# Mutating a nanobody against a Globisporangium FAT domain protein

The target is a PIK-related kinase FAT domain-containing protein from Globisporangium.

Target sequence: MEYLKHDVPSVDTVVEEDKLQKKLALAQSQRNWKLEAQALMQLGQLMKWKGLMDQGDAFLEQSATILRDHTFEDEETQVEADQ

Starting nanobody, numbered sequentially: QVQLQESGGGLVAAGGSLRLSCAASGNSISGYVMGWYRQAPGKERELVASISLNGRTDYADSVKGRFTISRDNAKNTVYLAMASLKPEDTAVYYCAALFFLGGAPNLDLNFEFDYWGQGTQVTVSS

Modelled complex:
Amino acid sequence: MEYLKHDVPSVDTVVEEDKLQKKLALAQSQRNWKLEAQALMQLGQLMKWKGLMDQGDAFLEQSATILRDHTFEDEETQVEADQ
Amino acid sequence: QVQLQESGGGLVAAGGSLRLSCAASGNSISGYVMGWYRQAPGKERELVASISLNGRTDYADSVKGRFTISRDNAKNTVYLAMASLKPEDTAVYYCAALFFLGGAPNLDLNFEFDYWGQGTQVTVSS
């Protein structure tokens, strides 16, 4: 089955992982929960791309926890964008 | 790293059309969600269109039906076709890339894009 290889994006995983780790550290130092959740989600996706499923799941769970703790229904503009 | 350069901006009469191009270099855009932002004087930068790795598109309500984002991964280029232009569309337009390997990103969270172009001015005269 070649569709996975044919559909695989061309990615410099070393460069992007380094950038994401720095993004995560910056978000944590600034207490910027939105950027932190974003960086964790991107890291989780990258780890799963690399075949590191447990690490990927751990990052994704950390992201989900942050979003659950901070997301409230008074963000009407983003809800309206889904329409 | 990805470097982005916009082109195709200029002065156009209301009701007219323009096509913006964003040439990427340094890496393939195939691993990135691509977007177009605009910033009018005195306003915050806003996302007007995005296109995911698999071609799913999203648009701001103010541009739906008038603007079309597209990507050509073989040419490493993203486009914004703008039709029925209004004076309110006057802004600097920026191309941006978000490294995102999952499905569509949750843009409800105002995800920050990772890479940005220098911008191209679009001015729509009345």

All structures and binding effects here are computed, not measured.

## Step 1: N110G + Y115V

In the binder's CDR3, N110 has no steady contact, while Y115 hydrogen-bonds to target E16 and lies against E16 and K19. Would these mutations make the binder better?

Result: Probably not; it looks far worse, with no reliable pose. Valine lacks tyrosine's reach and hydroxyl, though glycine may also loosen the loop.

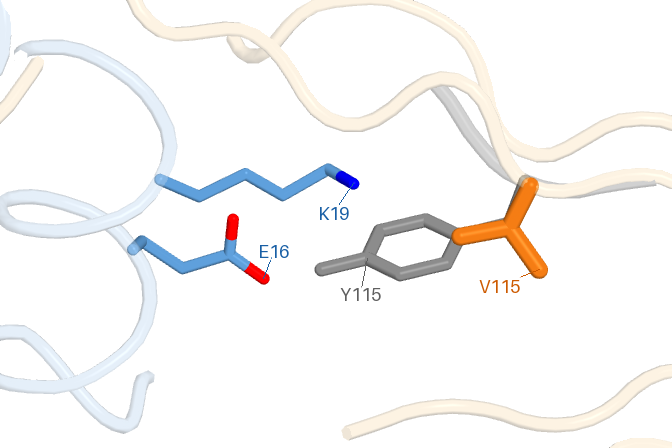
Y115V overlaid on the baseline pose near E16 and K19, with the old side chain gray, the new one orange and target residues blue. In every panel, a dashed line is a polar contact in that particular model; the description keeps to bonds found in a majority of the models.

## Step 2: E112Y

CDR3's E112 rests on target L35, and its backbone hydrogen-bonds to target Q38. What is the expected affinity change?

Result: None to speak of, so the baseline stays. Tyrosine keeps both contacts and adds target K34, but the pose shifts and binder S30 leaves target P9 and S10. Gains and losses may cancel.

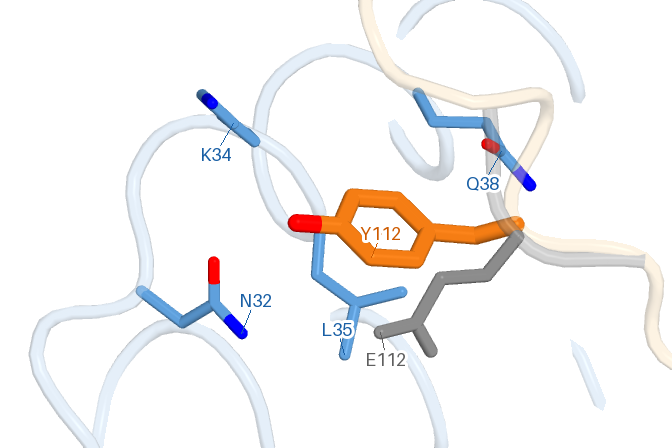
E112Y beside target K34, L35 and Q38.

## Step 3: L109N + Y115K

In CDR3, L109 leans on target L67, and Y115 on target E16 and K19. Judge this variant: does predicted binding drop?

Result: Yes, steeply, and no dependable pose emerges. Asparagine gives up a hydrophobic contact, and lysine may be repelled by target K19. Either could be responsible.

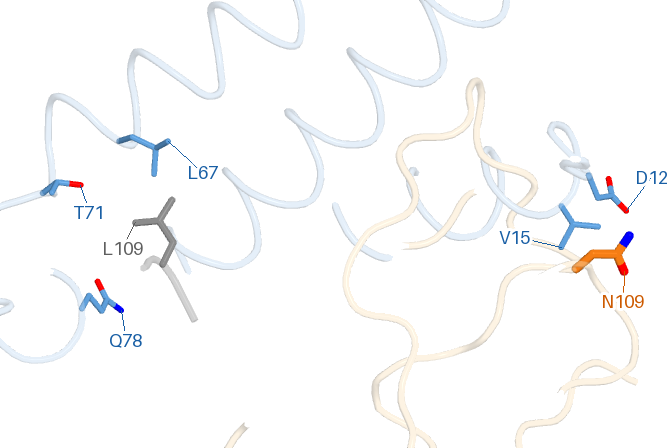
L109N overlaid on the baseline pose near target L67.

## Step 4: N27H + D108S

CDR1's N27 grazes target loop residues S10 and D12, while CDR3's D108 has no lasting contact. Does this pair make a better binder?

Result: Yes, by prediction, and it becomes the baseline. H27 settles against target S10, V11 and D12, although the binder's S30 loses target P9 and its G102 loses a bond to target Q45. S108 remains unengaged. The ring's wider contact or the removed negative charge might explain the gain.

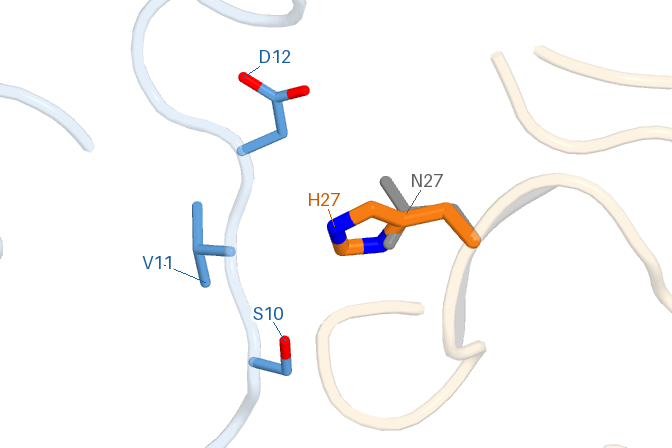
N27H beside target S10, V11 and D12.

## Step 5: L98T + G102T

In CDR3, L98 brushes target Q38 and Q42, and G102 now only skims target Q45. Would two threonines improve the binder?

Result: Probably not; it looks worse. T98 hydrogen-bonds to target Q42, but binder D114 loses its own bond there, and binder F111 leaves target M41. T102 adds no contact. The new bond may merely replace an existing one.

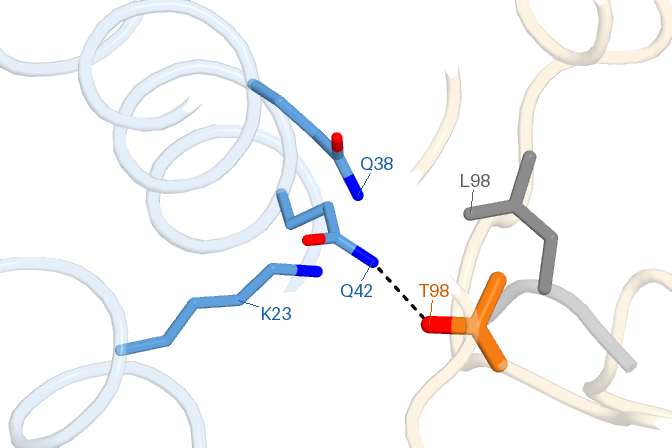
L98T beside target K23, Q38 and Q42.

## Step 6: S28T + E112H

CDR1's S28 lightly touches target S10, while CDR3's E112 contacts target L35 and Q38. How is affinity expected to change?

Result: A large decrease, with no trustworthy pose. Position 112 has already tolerated tyrosine, so a ring alone is an unlikely explanation, and the cause remains unclear.

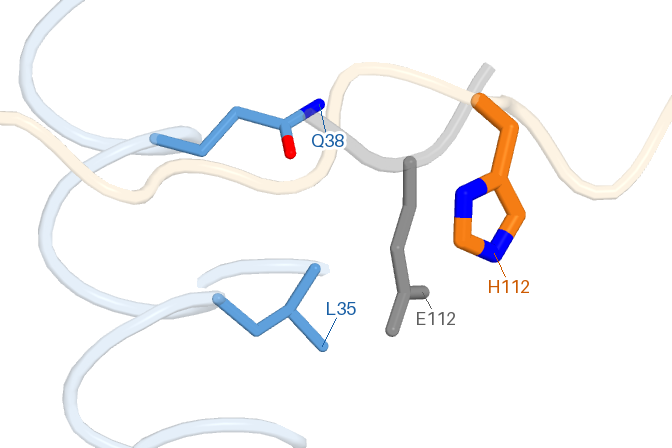
E112H overlaid on the baseline pose near target L35 and Q38.

## Step 7: F100E + L101F

In CDR3, F100 covers target M41 and Q45. L101 nestles against target Q45, L46 and W49, with a backbone hydrogen bond to Q45. Does predicted binding drop?

Result: Yes, sharply, and the pose becomes uncertain. Glutamate puts a charge against a greasy methionine, and phenylalanine may crowd the space that leucine fills.

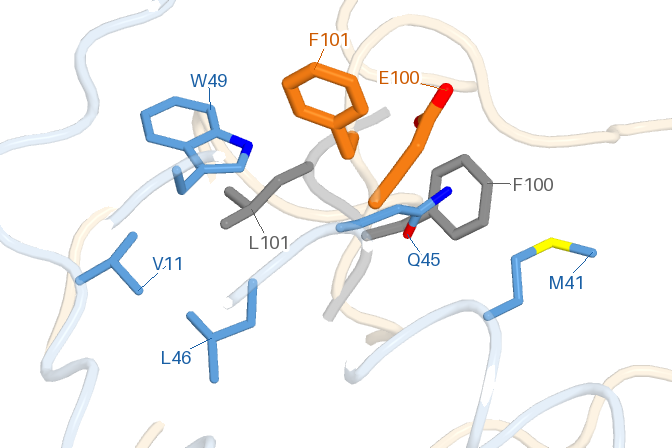
F100E + L101F among target V11, M41, Q45, L46 and W49.

## Step 8: Y32M + D114E

CDR1's Y32 lies against target E16 and hydrogen-bonds to it. CDR3's D114 forms a salt bridge with target K23 and a hydrogen bond with target Q42. Does this pair improve the binder?

Result: No, the prediction is far worse. M32 has no steady partner, and CDR1 loses contacts with target S10 and V11. E114 keeps the salt bridge but misses Q42, suggesting that matching the charge does not guarantee matching the geometry.

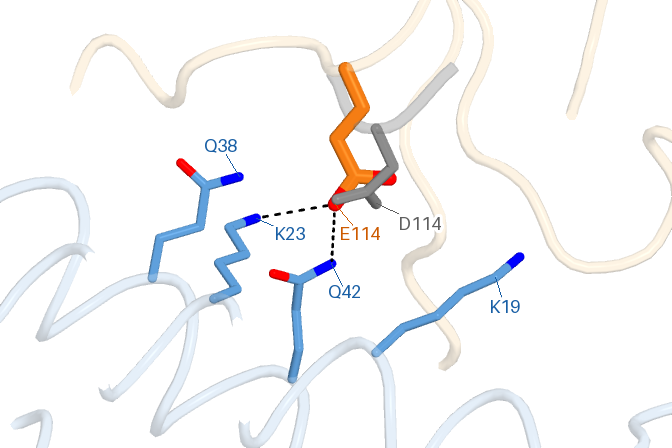
D114E beside target K19, K23, Q38 and Q42.

## Step 9: L98F + F99Y

Beside the lightly engaged L98, CDR3's F99 sits among target V11, E16, L20 and L46, its backbone bonded to target Q42. Would these larger side chains help?

Result: Probably not; the variant looks far worse and has no credible pose. Enlarging two neighbors may overfill this part of the interface.

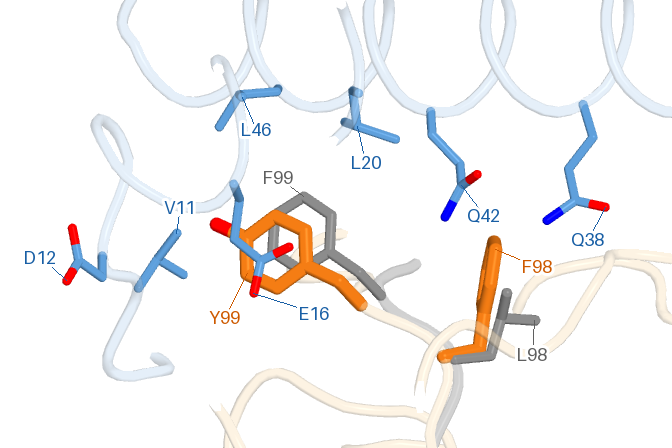
L98F + F99Y overlaid on the baseline pose near target V11, E16, L20, Q42 and L46.

## Step 10: H27N + F100W

CDR1's H27 contacts target S10, V11 and D12, and CDR3's F100 covers target M41 and Q45. What affinity change is expected?

Result: An increase, making this the baseline, with S108 retained. W100 adds target Q42, and binder G102 regains its backbone bond to target Q45. The restored N27 touches the target only lightly. Tryptophan's broader ring is a plausible cause, though it is not tested alone.

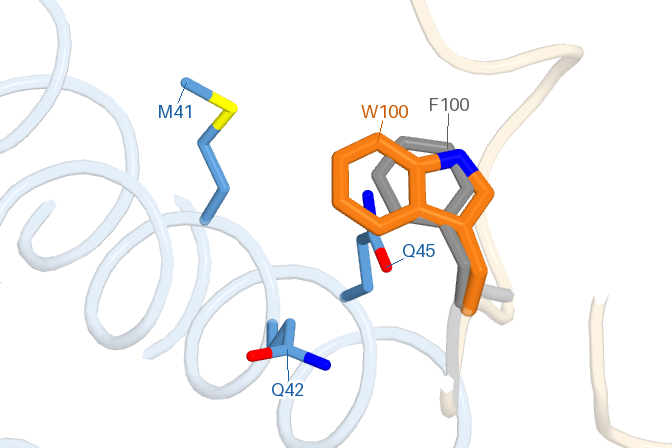
F100W against target M41, Q42 and Q45.

## Step 11: L98I

CDR3's L98 makes only glancing contact with target Q38 and Q42. Does predicted binding drop with its isomer?

Result: Yes, it drops. I98 touches the same residues just as lightly, but binder L101 loses target V11 and binder E112 loses target L35. Branching nearer the backbone may distort CDR3.

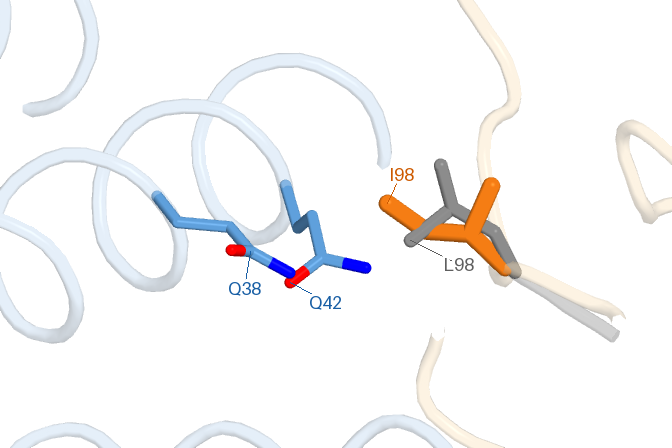
L98I beside target Q38 and Q42.

## Step 12: F99Y

CDR3's F99 contacts target V11, E16, L20 and L46. Does adding a hydroxyl make a better binder?

Result: No, a worse one is predicted. The pose shifts, and Y99 keeps target E16, L20 and the backbone bond to Q42 but loses V11 and L46. The hydroxyl probably fits poorly in this largely hydrophobic spot, which may also contribute to step 9.

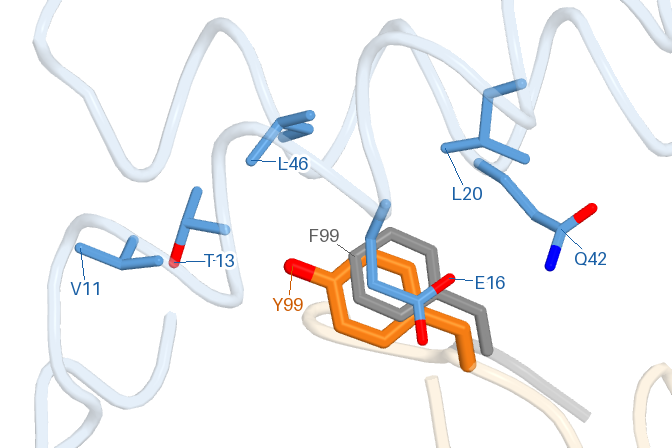
F99Y among target V11, E16, L20, Q42 and L46.

## Step 13: W100F + N110L

In CDR3, W100 spans target M41, Q42 and Q45, while N110 just reaches target K34. Would these mutations make the binder better?

Result: Probably not; it looks worse. L110 gains packing against target W33, K34 and L67, but F100 gives up Q42, and binder L101 and E112 lose target V11 and L35, respectively. This fits a preference for tryptophan at 100 without proving it.

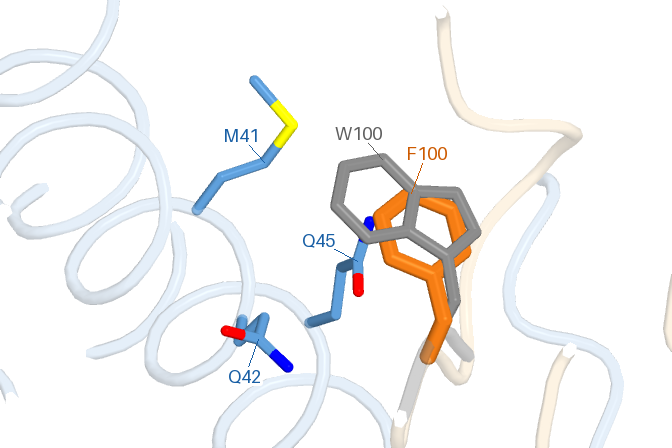
W100F beside target M41, Q42 and Q45.

## Step 14: N27K + G31L

In CDR1, N27 skims target S10, D12 and E16, and G31 skims target P9 and S10. What is the expected effect on affinity?

Result: A decrease. K27 meets target D12 without forming a salt bridge, and L31 reaches target W49. The pose shifts, breaking binder S30's bond to target S10 and pulling binder F99 and L101 off target V11. Bulk in place of glycine may push the binder aside.

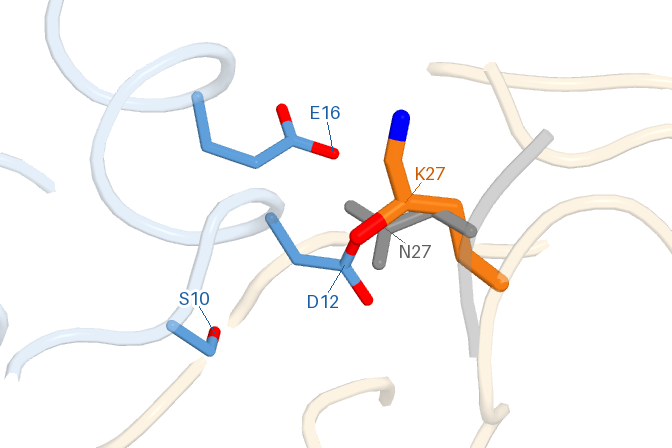
N27K near target S10, D12 and E16.

## Step 15: Y32R

CDR1's Y32 both hydrogen-bonds to and rests on target E16. Does predicted binding drop with arginine there?

Result: Yes, drastically, leaving no reliable pose. Although arginine could pair with glutamate, the site seems to need tyrosine's rigid ring and hydroxyl, which methionine in step 8 also lacks.

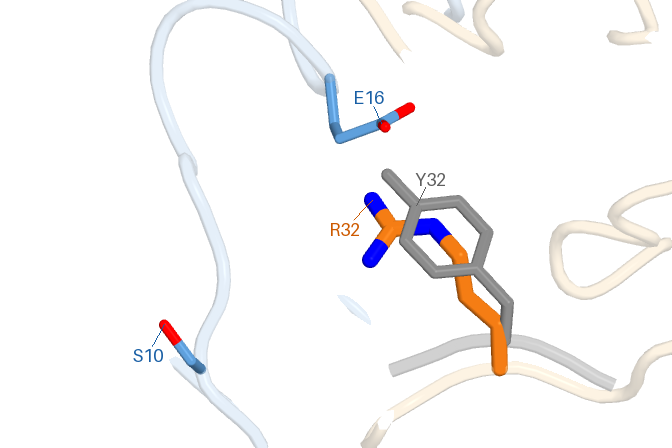
Y32R overlaid on the baseline pose near target S10 and E16.

## Step 16: L53R

CDR2's L53 rests on target P9. Does arginine make this a better binder?

Result: Yes, the prediction improves, and it becomes the baseline. R53 only grazes target V8 and W49, but the pose shifts. Binder N27 now meets target D12 and bonds to its backbone, and binder Y115 adds a hydrogen bond to target K19. The benefit is probably indirect. The S10 and V11 contacts lost in step 14 are lost here too, so they appear dispensable.

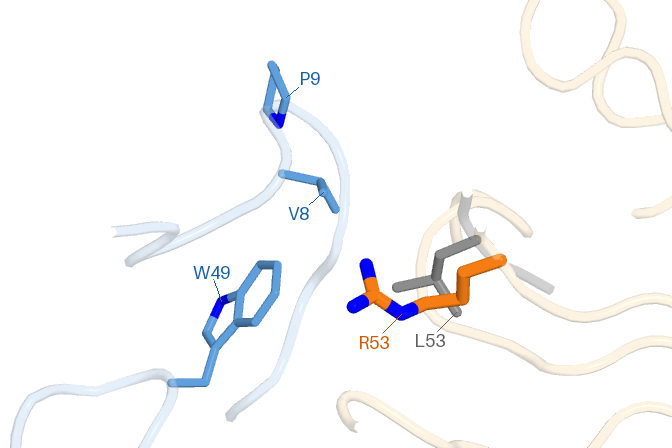
L53R near target V8, P9 and W49.

## The final design

The best design carries L53R + F100W + D108S. It is predicted to bind far better than the starting nanobody, with a confidently modelled interface.

Final sequence: QVQLQESGGGLVAAGGSLRLSCAASGNSISGYVMGWYRQAPGKERELVASISRNGRTDYADSVKGRFTISRDNAKNTVYLAMASLKPEDTAVYYCAALFWLGGAPNLSLNFEFDYWGQGTQVTVSS

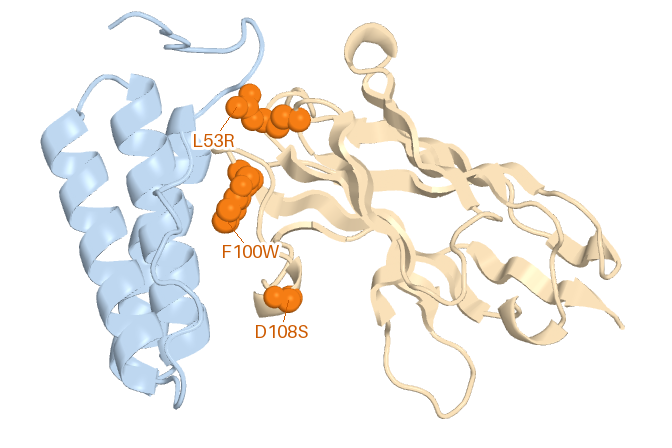
The final complex, with the target pale blue, the binder pale orange and side chains that differ from the start as orange spheres.

## What this target wants

The predictions favor a hydrophobic CDR3 core against the target's helices. Binder position 99 prefers phenylalanine beside target E16 and L20. Position 100 appears to suit tryptophan across target M41, Q42 and Q45, while binder L101 meets target L46 and W49, and binder F111 covers target Q38 and M41. CDR3's backbone bonds to target Q38, Q42 and Q45.

Around this core, the favored designs keep binder Y32 and Y115 hydrogen-bonded to target E16, and the short, acidic D114 linking target K23 and Q42. Evidence for binder positions 101, 114 and 115 comes only from paired mutations. At the edges, the predictions favor arginine at 53 and tolerate tyrosine at 112.

They argue against replacing the tyrosines at 32 and 115, adding a hydroxyl at 99, putting a charge at 100 or reshaping L98, which seems to support the loop despite making so little contact with the target.